Interviewer: The target is a BACON domain-containing protein from Muribaculaceae: MRIPKILFIGWLMTVLLTACKDDEKEYVDRFYHYTFENEDITVDGKEQTVNLTITAENKSDSWKSAWWVCKFEITDGSGNTVEVKKPAKDMTGEWYTMSSNDNNIKIELKPNDTGHTRSLKITIGEYGYEEDTIVVTQTSQQ

The starting design is a 77-residue minibinder: SLSPKEIKFIRAREASHRTAELFDTMSKKGIEDPEIDDRALSLFDQLLEIKKSDEEKEEELKKVEKEVEKLEKIVNQ

The two are predicted to dock like this:
């Protein structure tokens, strides 16, 4: 059985693009390169607060406040997933309240009595540039 | 000292921050304006391309900085 030519050509193009990016790394990169210090979090269905911390490789200037919520996806207790159209650093939904202070995010979760796991998927980065994603998952009390 | 490309990058980053502050201000004031939303999102895209470019992009950056200023006057009045 032979590997399809399309898959082989695709793999080769990926290698070439990577080589081009390596050549570009010779100039100074001033992007912040934001990441969450936290790994994905799963908590039980109790009312509680989850704290997240954002860090950057390049901690210049106003790095603590220059991050942005690039994407925010909510999976509710019914399993429906929706993307928030205008994500922000401070948002309130039916079962969560997100607030921020510099590079610290606080998420207050209401009790999960839906019988289903629910989650928040949060993507951050430098304004319009998706750099890292975290998933905060809350299991059900029932 | 900072090169022209580094100065361009810093200006574009600052303009991006100012654009993001418009959304926070609109939320605090209860302003809902889809036209302003679309203009701010377009500014984010343009500013990202300016930051990534090896060119100086001076004319494009000036246009974008003026658009940010216009939106700030509308939102902050």
């Amino acid at each position: 059985m032979r590997i399809p030519k399309i898959l082989f050509i695709g793999w080769l193009m990926t290698v070439l693009l990577t080589a081009c990016k390596d050549d570009e790394k010779e100039y100074v990169d001033r992007f912040y390169h934001y990441t969450f210090e936290n790994e994905d979090i799963t908590v039980d269905g109790k009312e509680q607060t989850v704290n997240l911390t954002i860090t950057a490789e390049n901690k210049s200037d106003s790095w603590k406040s220059a991050w942005w919520v690039c994407k925010f996806e909510i999976t509710d207790g019914s399993g429906n997933t929706v993307e928030v159209k205008k994500p922000a650093k401070d948002m309130t939904g039916e079962w969560y309240t997100m607030s921020s202070n510099d590079n610290n995010i606080k998420i207050e979760l209401k009790p999960n009595d839906t019988g289903h796991t629910r989650s928040l998927k949060i993507t951050i980065g430098e304004y319009g540039y998706e750099e890292d994603t975290i998933v905060v998952t809350q299991t059900s009390q029932q | 000292s900072l090169s022209p490309k580094e100065i361009k990058f810093i200006r574009a980053r600052e303009a991006s921050h100012r654009t993001a502050e418009l959304f926070d201000t609109m939320s605090k004031k209860g302003i809902e304006d889809p036209e302003i939303d679309d203009r701010a999102l377009s500014l984010f895209d343009q500013l990202l391309e300016i930051k990534k470019s090896d060119e100086e992009k001076e004319e494009e950056l000036k246009k974008v900085e003026k658009e940010v200023e216009k939106l700030e006057k509308i939102v902050n009045q």

Where do they meet?

Designer: Mostly at target loops. The binder's first helix lies against target Arg30, Phe31, Tyr32 and Tyr127, and its second reaches target Trp68, Phe31 and the stretch from Glu126 to Tyr129. All structures and binding outcomes here are computed, not measured. Each variant is compared with its parent, the best design so far.

Interviewer: What happens with binder His17 to Ala, Phe23 to Arg and Leu41 to Phe?

Designer: His17 rests on target Tyr127, while the other two only graze target Trp68. Predicted binding is stronger, and this becomes the parent. The binder shifts: Ala17 meets target Ala66, Arg23 lies against Trp68, and Phe41 touches Trp68 and Tyr127. Fuller coverage of those target rings may help, though no single change can take the credit.

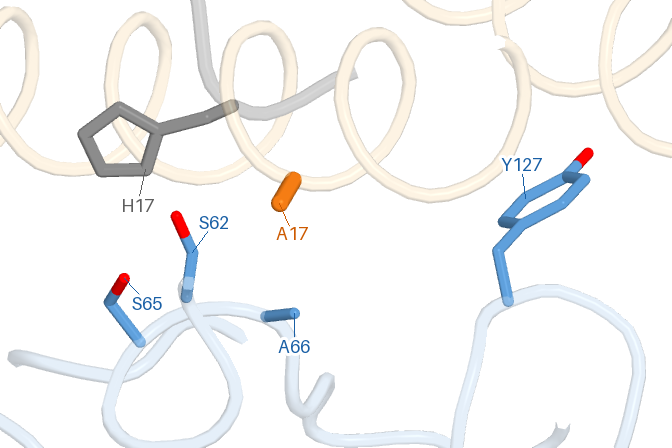
His17 to Ala near target Ala66 and Tyr127, with the old side chain gray, the new one orange and target residues blue. Only one of the repeated predictions is pictured each time, with dashes for its possible hydrogen bonds; the text counts only contacts that most of the models share.

Interviewer: And Phe9 to Tyr with Asp45 to Glu?

Designer: Phe9 sits against target Arg30 and Phe31; Asp45 hydrogen-bonds to target Tyr127. Predicted binding is much weaker, with no reliable placement of the binder. Both changes are conservative, so one of these sites may have little room for extra atoms.

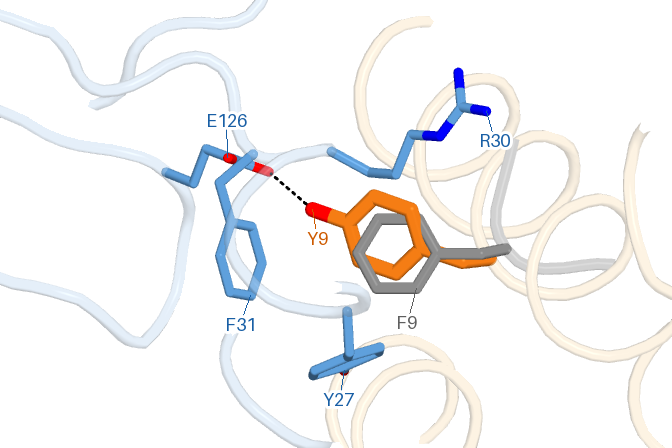
Phe9 to Tyr beside target Arg30 and Phe31.

Interviewer: What about Arg13 to Phe and Phe44 to Met?

Designer: Arg13 hydrogen-bonds to the target's Arg30 backbone and Tyr32, and forms a salt bridge with Asp61. Phe44 touches target Trp68 and Tyr127. The pair weakens predicted binding. Met44 keeps both partners, but the binder shifts and Phe13 meets target Asp29 and Phe31. A ring cannot replace arginine's polar bonds, which probably matters.

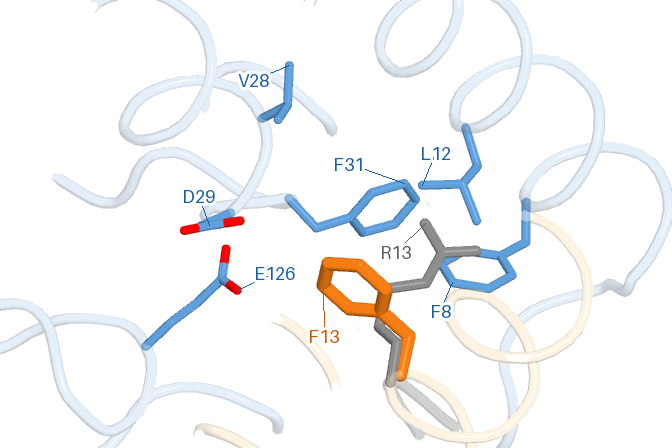
Arg13 to Phe, superimposed near target Asp29 and Phe31.

Interviewer: Glu21 to Arg, Arg23 to Lys, Phe41 to Met and Leu48 to Arg?

Designer: Glu21 hydrogen-bonds to target Ser65, Arg23 and Phe41 share target Trp68, and Leu48 touches target Tyr129. Binding is predicted to be far weaker, and no dependable complex emerges. Disturbed packing around the target's rings is one possible cause.

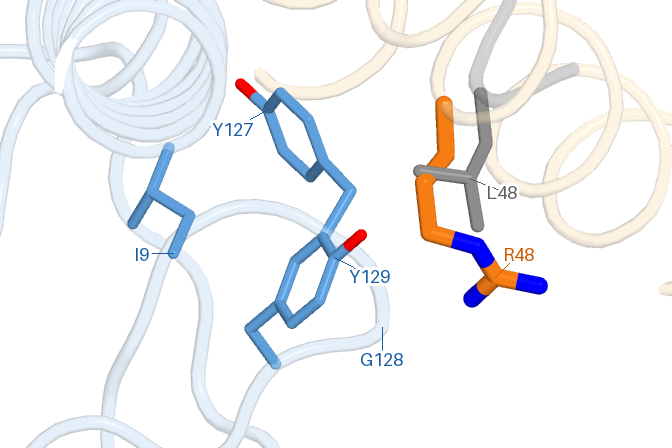
Leu48 to Arg near target Gly128 and Tyr129.

Interviewer: How about Lys5 to Tyr, Ile10 to Val, Phe44 to Leu and Lys51 to Leu?

Designer: Lys5 has no stable partner. Ile10 touches target Arg30, Phe44 meets Trp68 and Tyr127, and Lys51 pairs with target Glu126. The result is much weaker predicted binding. The binder's position is uncertain, so contacts cannot show which change is responsible.

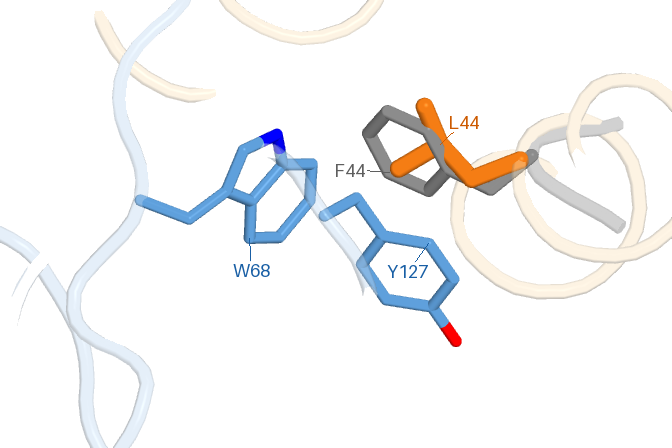
Phe44 to Leu beside target Trp68 and Tyr127.

Interviewer: What of Arg13 to Asn, Ala20 to Val, Phe44 to Arg and Leu48 to Ile?

Designer: Arg13 holds its polar network, Ala20 skims target Ser65 through Trp68, and Phe44 and Leu48 lie against target rings. Predicted binding becomes far weaker, without a settled arrangement. Asparagine may be too short for that network, and Arg44 brings charge to an aromatic patch.

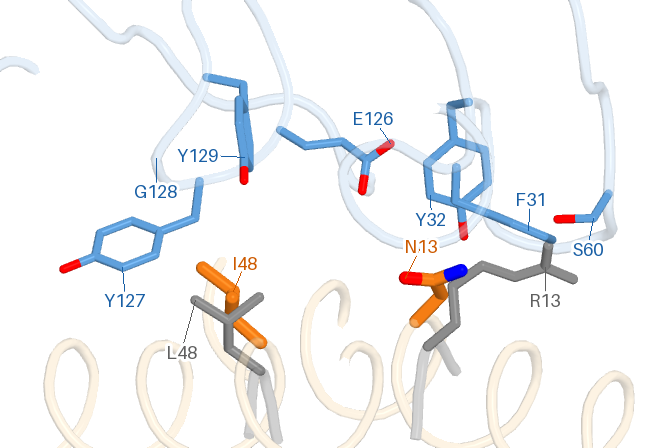
Arg13 to Asn and Leu48 to Ile, with target Tyr32 and Tyr129.

Interviewer: And Glu14 to Tyr, Arg23 to Met and Phe44 to Ile?

Designer: Glu14 hydrogen-bonds to target Ser62, close to the like-charged Asp61. Arg23 and Phe44 both touch target Trp68. This variant has much weaker predicted binding and no trustworthy pose. Removing Glu14's carboxylate or reshaping the cover over Trp68 could contribute.

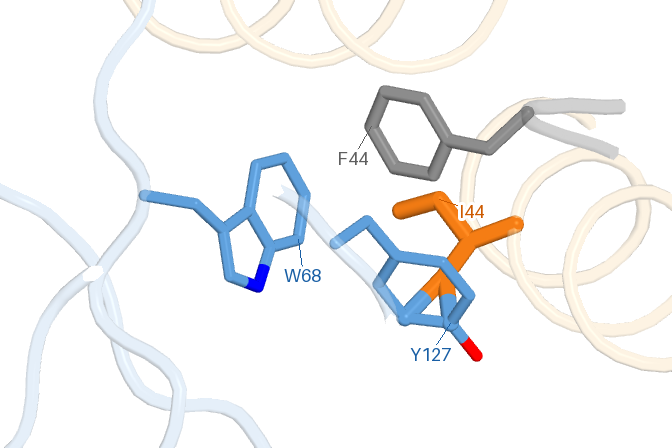
Phe44 to Ile beside target Trp68 and Tyr127.

Interviewer: Lys5 to Leu, Glu6 to Asn, Asp37 to Gly and Asp45 to Val?

Designer: Lys5 is free of steady contact, Glu6 and Asp37 form salt bridges with target Arg30 and Lys86 respectively, and Asp45 bonds to target Tyr127. Far weaker binding is predicted, and the placement is unclear. The acidic partners are gone, and glycine may also loosen the helix.

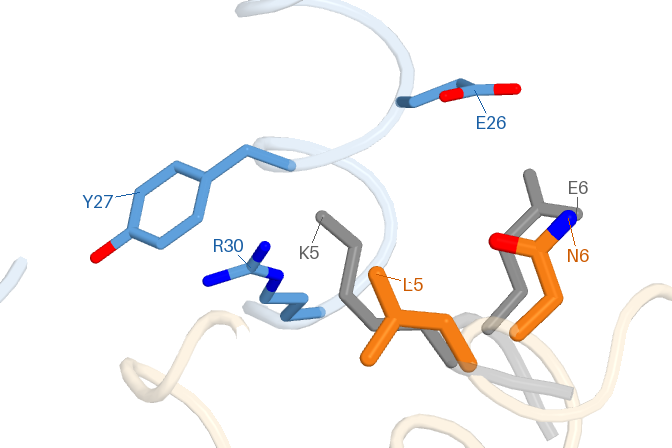
Glu6 to Asn and Lys5 to Leu near target Tyr27 and Arg30.

Interviewer: What comes of Glu14 to Leu, Ala17 to Arg and Ser27 to Ala?

Designer: Glu14 bonds to target Ser62, Ala17 touches target Ala66, and Ser27 brushes target Asp90. Predicted binding is weaker. Leu14 and Ala27 find no steady partner, Arg17 only skims Ser62, and the binder shifts, taking Arg23 off target Trp68. Position 17 may lack room for a long side chain.

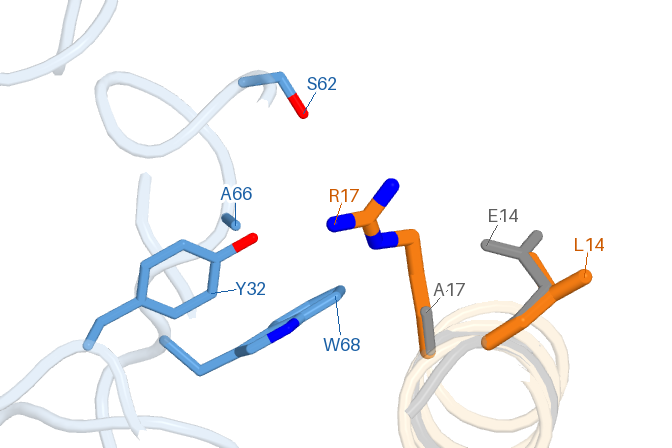
Ala17 to Arg and Glu14 to Leu, superimposed near target Ser62 and Ala66.

Interviewer: And Glu14 to Ala with Ala17 to Leu?

Designer: The old partners are again target Ser62 and Ala66. Here too, predicted binding weakens. Neither new residue holds a contact, and the binder moves, parting Phe41 from target Tyr127. Bulk at 17, the lost bond at 14, or both could explain it.

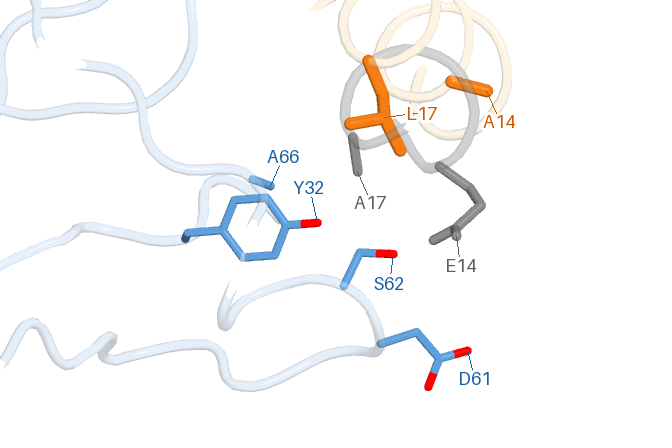
Ala17 to Leu and Glu14 to Ala near target Ser62 and Ala66.

Interviewer: Arg23 to Lys with Leu48 to Tyr?

Designer: Arg23 leans on target Trp68, and Leu48 on target Tyr129. Predicted binding is much weaker, leaving no convincing complex. Lysine keeps the charge but lacks arginine's flat end, which suits a ring, and tyrosine may fit poorly in leucine's place.

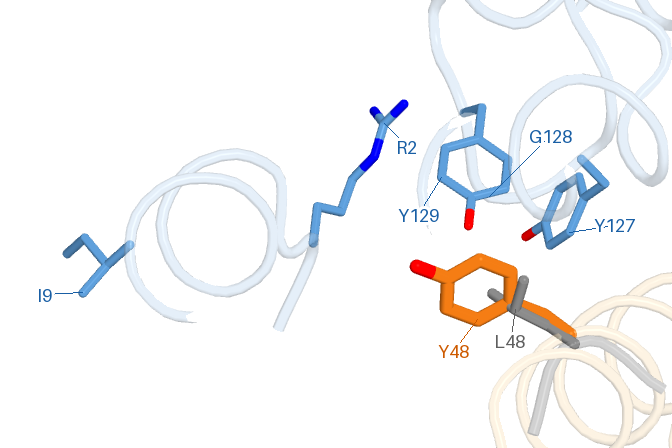
Leu48 to Tyr near target Gly128 and Tyr129.

Interviewer: What about Lys5 to Gly, Phe9 to Tyr, Phe41 to Trp and Leu48 to Asp?

Designer: Lys5 lacks a regular partner, while Phe9, Phe41 and Leu48 lie against target rings, including Phe31, Trp68 and Tyr129 respectively. The prediction is far weaker binding, with no clear pose. Placing aspartate's charge in a nonpolar contact is one plausible cost.

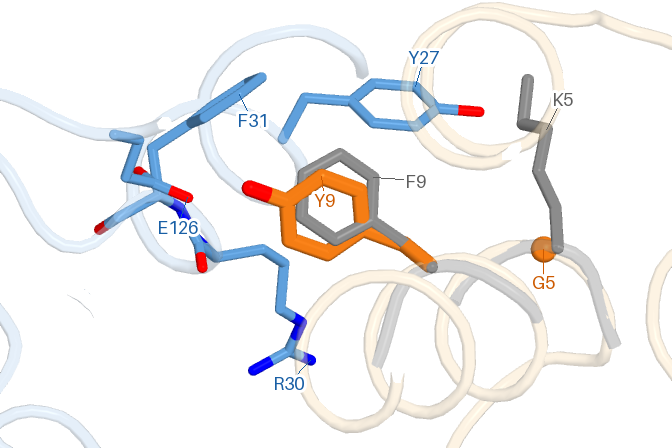
Phe9 to Tyr and Lys5 to Gly, superimposed near target Arg30 and Phe31.

Interviewer: And Lys5 to Phe with Leu48 to Met?

Designer: Only Leu48 has a steady contact, with target Tyr129. Predicted binding is again much weaker and the placement unreliable. Methionine is also hydrophobic, so leucine's shape may matter, although an effect of Phe5 cannot be excluded.

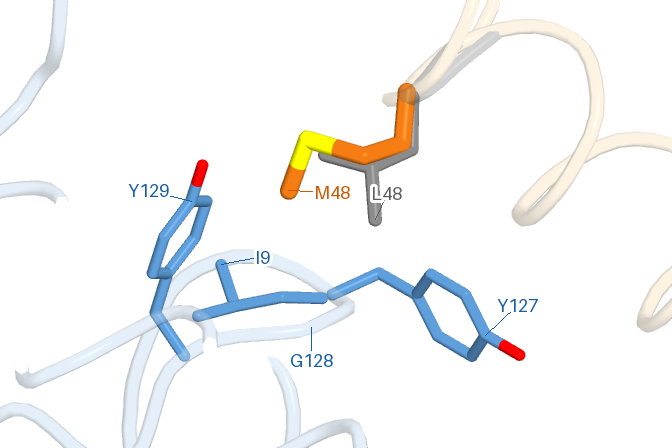
Leu48 to Met, superimposed near target Gly128 and Tyr129.

Interviewer: How about Ala20 to Thr, Ser27 to Asp, Phe44 to Leu and Lys63 to Glu?

Designer: Ala20 skims target Ser65 through Trp68, Ser27 brushes target Asp90, and Phe44 touches target Trp68 and Tyr127. Lys63, on the third helix, has no stable target contact. Predicted binding is much stronger, and all four changes enter the parent.

Thr20 nestles against target Ala66 and Trp68 and hydrogen-bonds to the latter. Leu44 keeps both aromatic partners, while Asp27 and Glu63 make no steady contact. Elsewhere, binder Asp24 gains a salt bridge with target Lys89, while Arg13 loses target Asp61 and Ala17 leaves Ala66. Threonine's methyl and hydroxyl plausibly suit this partly polar spot, but its effect is not isolated. Leu44 also appears in an earlier variant with far weaker predicted binding, so a combination's fate need not describe each member.

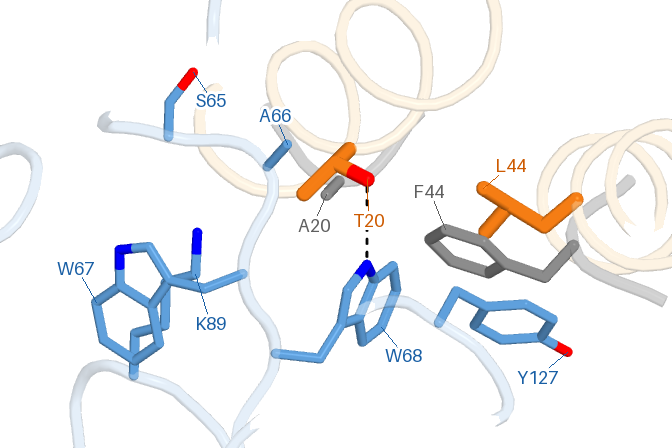
Ala20 to Thr and Phe44 to Leu, with target Ala66, Trp68 and Tyr127.

Interviewer: Gln46 to Glu with Lys51 to Met?

Designer: Gln46 has no regular partner, and Lys51 forms a salt bridge with target Glu126. Stronger predicted binding makes this the new parent. Met51 settles against target Phe31, and Glu46 stays unengaged. Binder Arg13 regains its bonds to target Tyr32 and Asp61. Nonpolar packing may be worth more here than the salt bridge, though Glu46 could contribute indirectly.

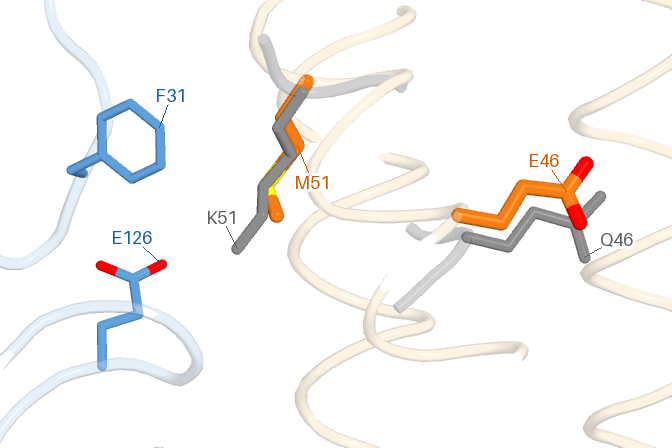
Lys51 to Met and Gln46 to Glu, with target Phe31 and Glu126.

Interviewer: What about Leu2 to Tyr and Phe9 to Ile?

Designer: Leu2, in a loop, grazes target Arg30; Phe9 touches both Arg30 and Phe31. Predicted binding turns far weaker. Tyr2 holds no contact, and Ile9 keeps only Arg30. Binder Glu6 and Arg13 also lose their salt bridges, suggesting that the ring at 9 helps seat this helix.

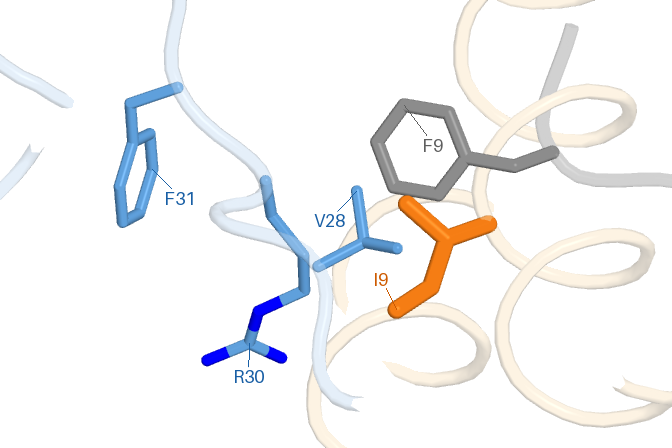
Phe9 to Ile beside target Val28, Arg30 and Phe31.

Interviewer: And Arg13 to Phe with Lys52 to Gln?

Designer: Arg13 now bonds to the target's Arg30 backbone, Tyr32, Ser60 and Asp61, while Lys52 lightly touches target Phe31 and Tyr129. Much weaker binding is predicted, with no reliable arrangement. Losing arginine's network is the likelier cause, in keeping with the other variants at 13.

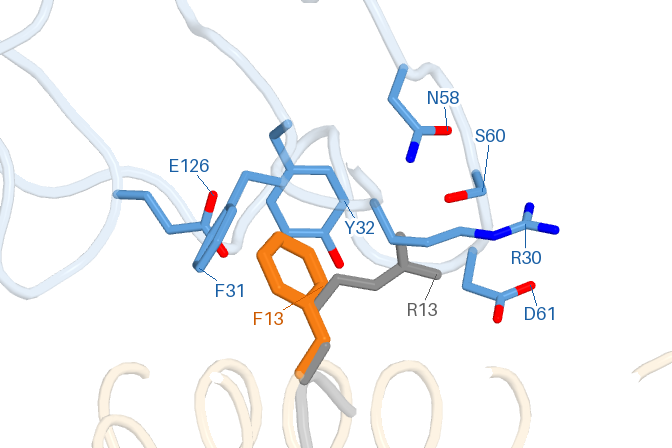
Arg13 to Phe, superimposed near target Arg30, Tyr32, Ser60 and Asp61.

Interviewer: Which design comes out best overall?

Designer: The one carrying His17 to Ala, Ala20 to Thr, Phe23 to Arg, Ser27 to Asp, Leu41 to Phe, Phe44 to Leu, Gln46 to Glu, Lys51 to Met and Lys63 to Glu. Its predicted binding is far stronger than the starting design's, and its interface is modelled with confidence.

Its sequence is: SLSPKEIKFIRAREASARTTELRDTMDKKGIEDPEIDDRAFSLLDELLEIMKSDEEKEEELKEVEKEVEKLEKIVNQ

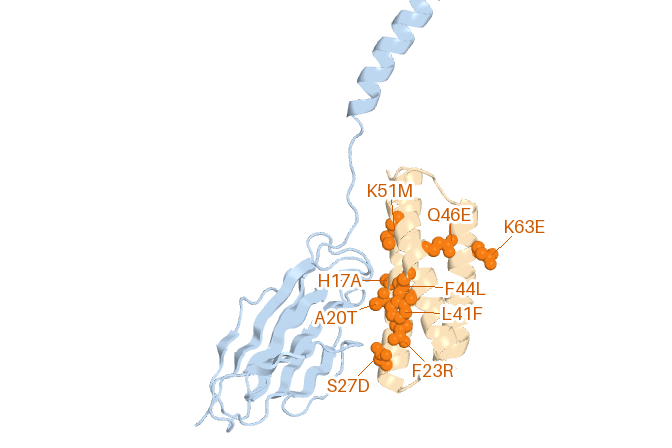
The final complex, with the target pale blue, the binder pale orange and side chains that differ from the start as orange spheres.

Interviewer: So what does this target want from a binder?

Designer: The predictions favor close packing around its aromatic rings. For target Trp68 and Tyr127, that means a small polar Thr20, a flat-ended Arg23, hydrophobic Phe41 and Leu44, and a hydrogen bond from Asp45. Around target Phe31 and Tyr129, they favor aromatic Phe9 with nonpolar Leu48 and Met51.

They also favor polar partners for the target's loops, especially binder Arg13 with its hydrogen bonds. Acidic Glu6 and Asp24 pair with target Arg30 and Lys89, while Glu14 and Glu21 bond to target Ser62 and Ser65.

They argue against bulk at binder position 17 and against replacing Phe9, Arg13, Arg23, Asp45 or Leu48, even where the substitute looks similar. Because every variant combines changes, each of these preferences remains an inference.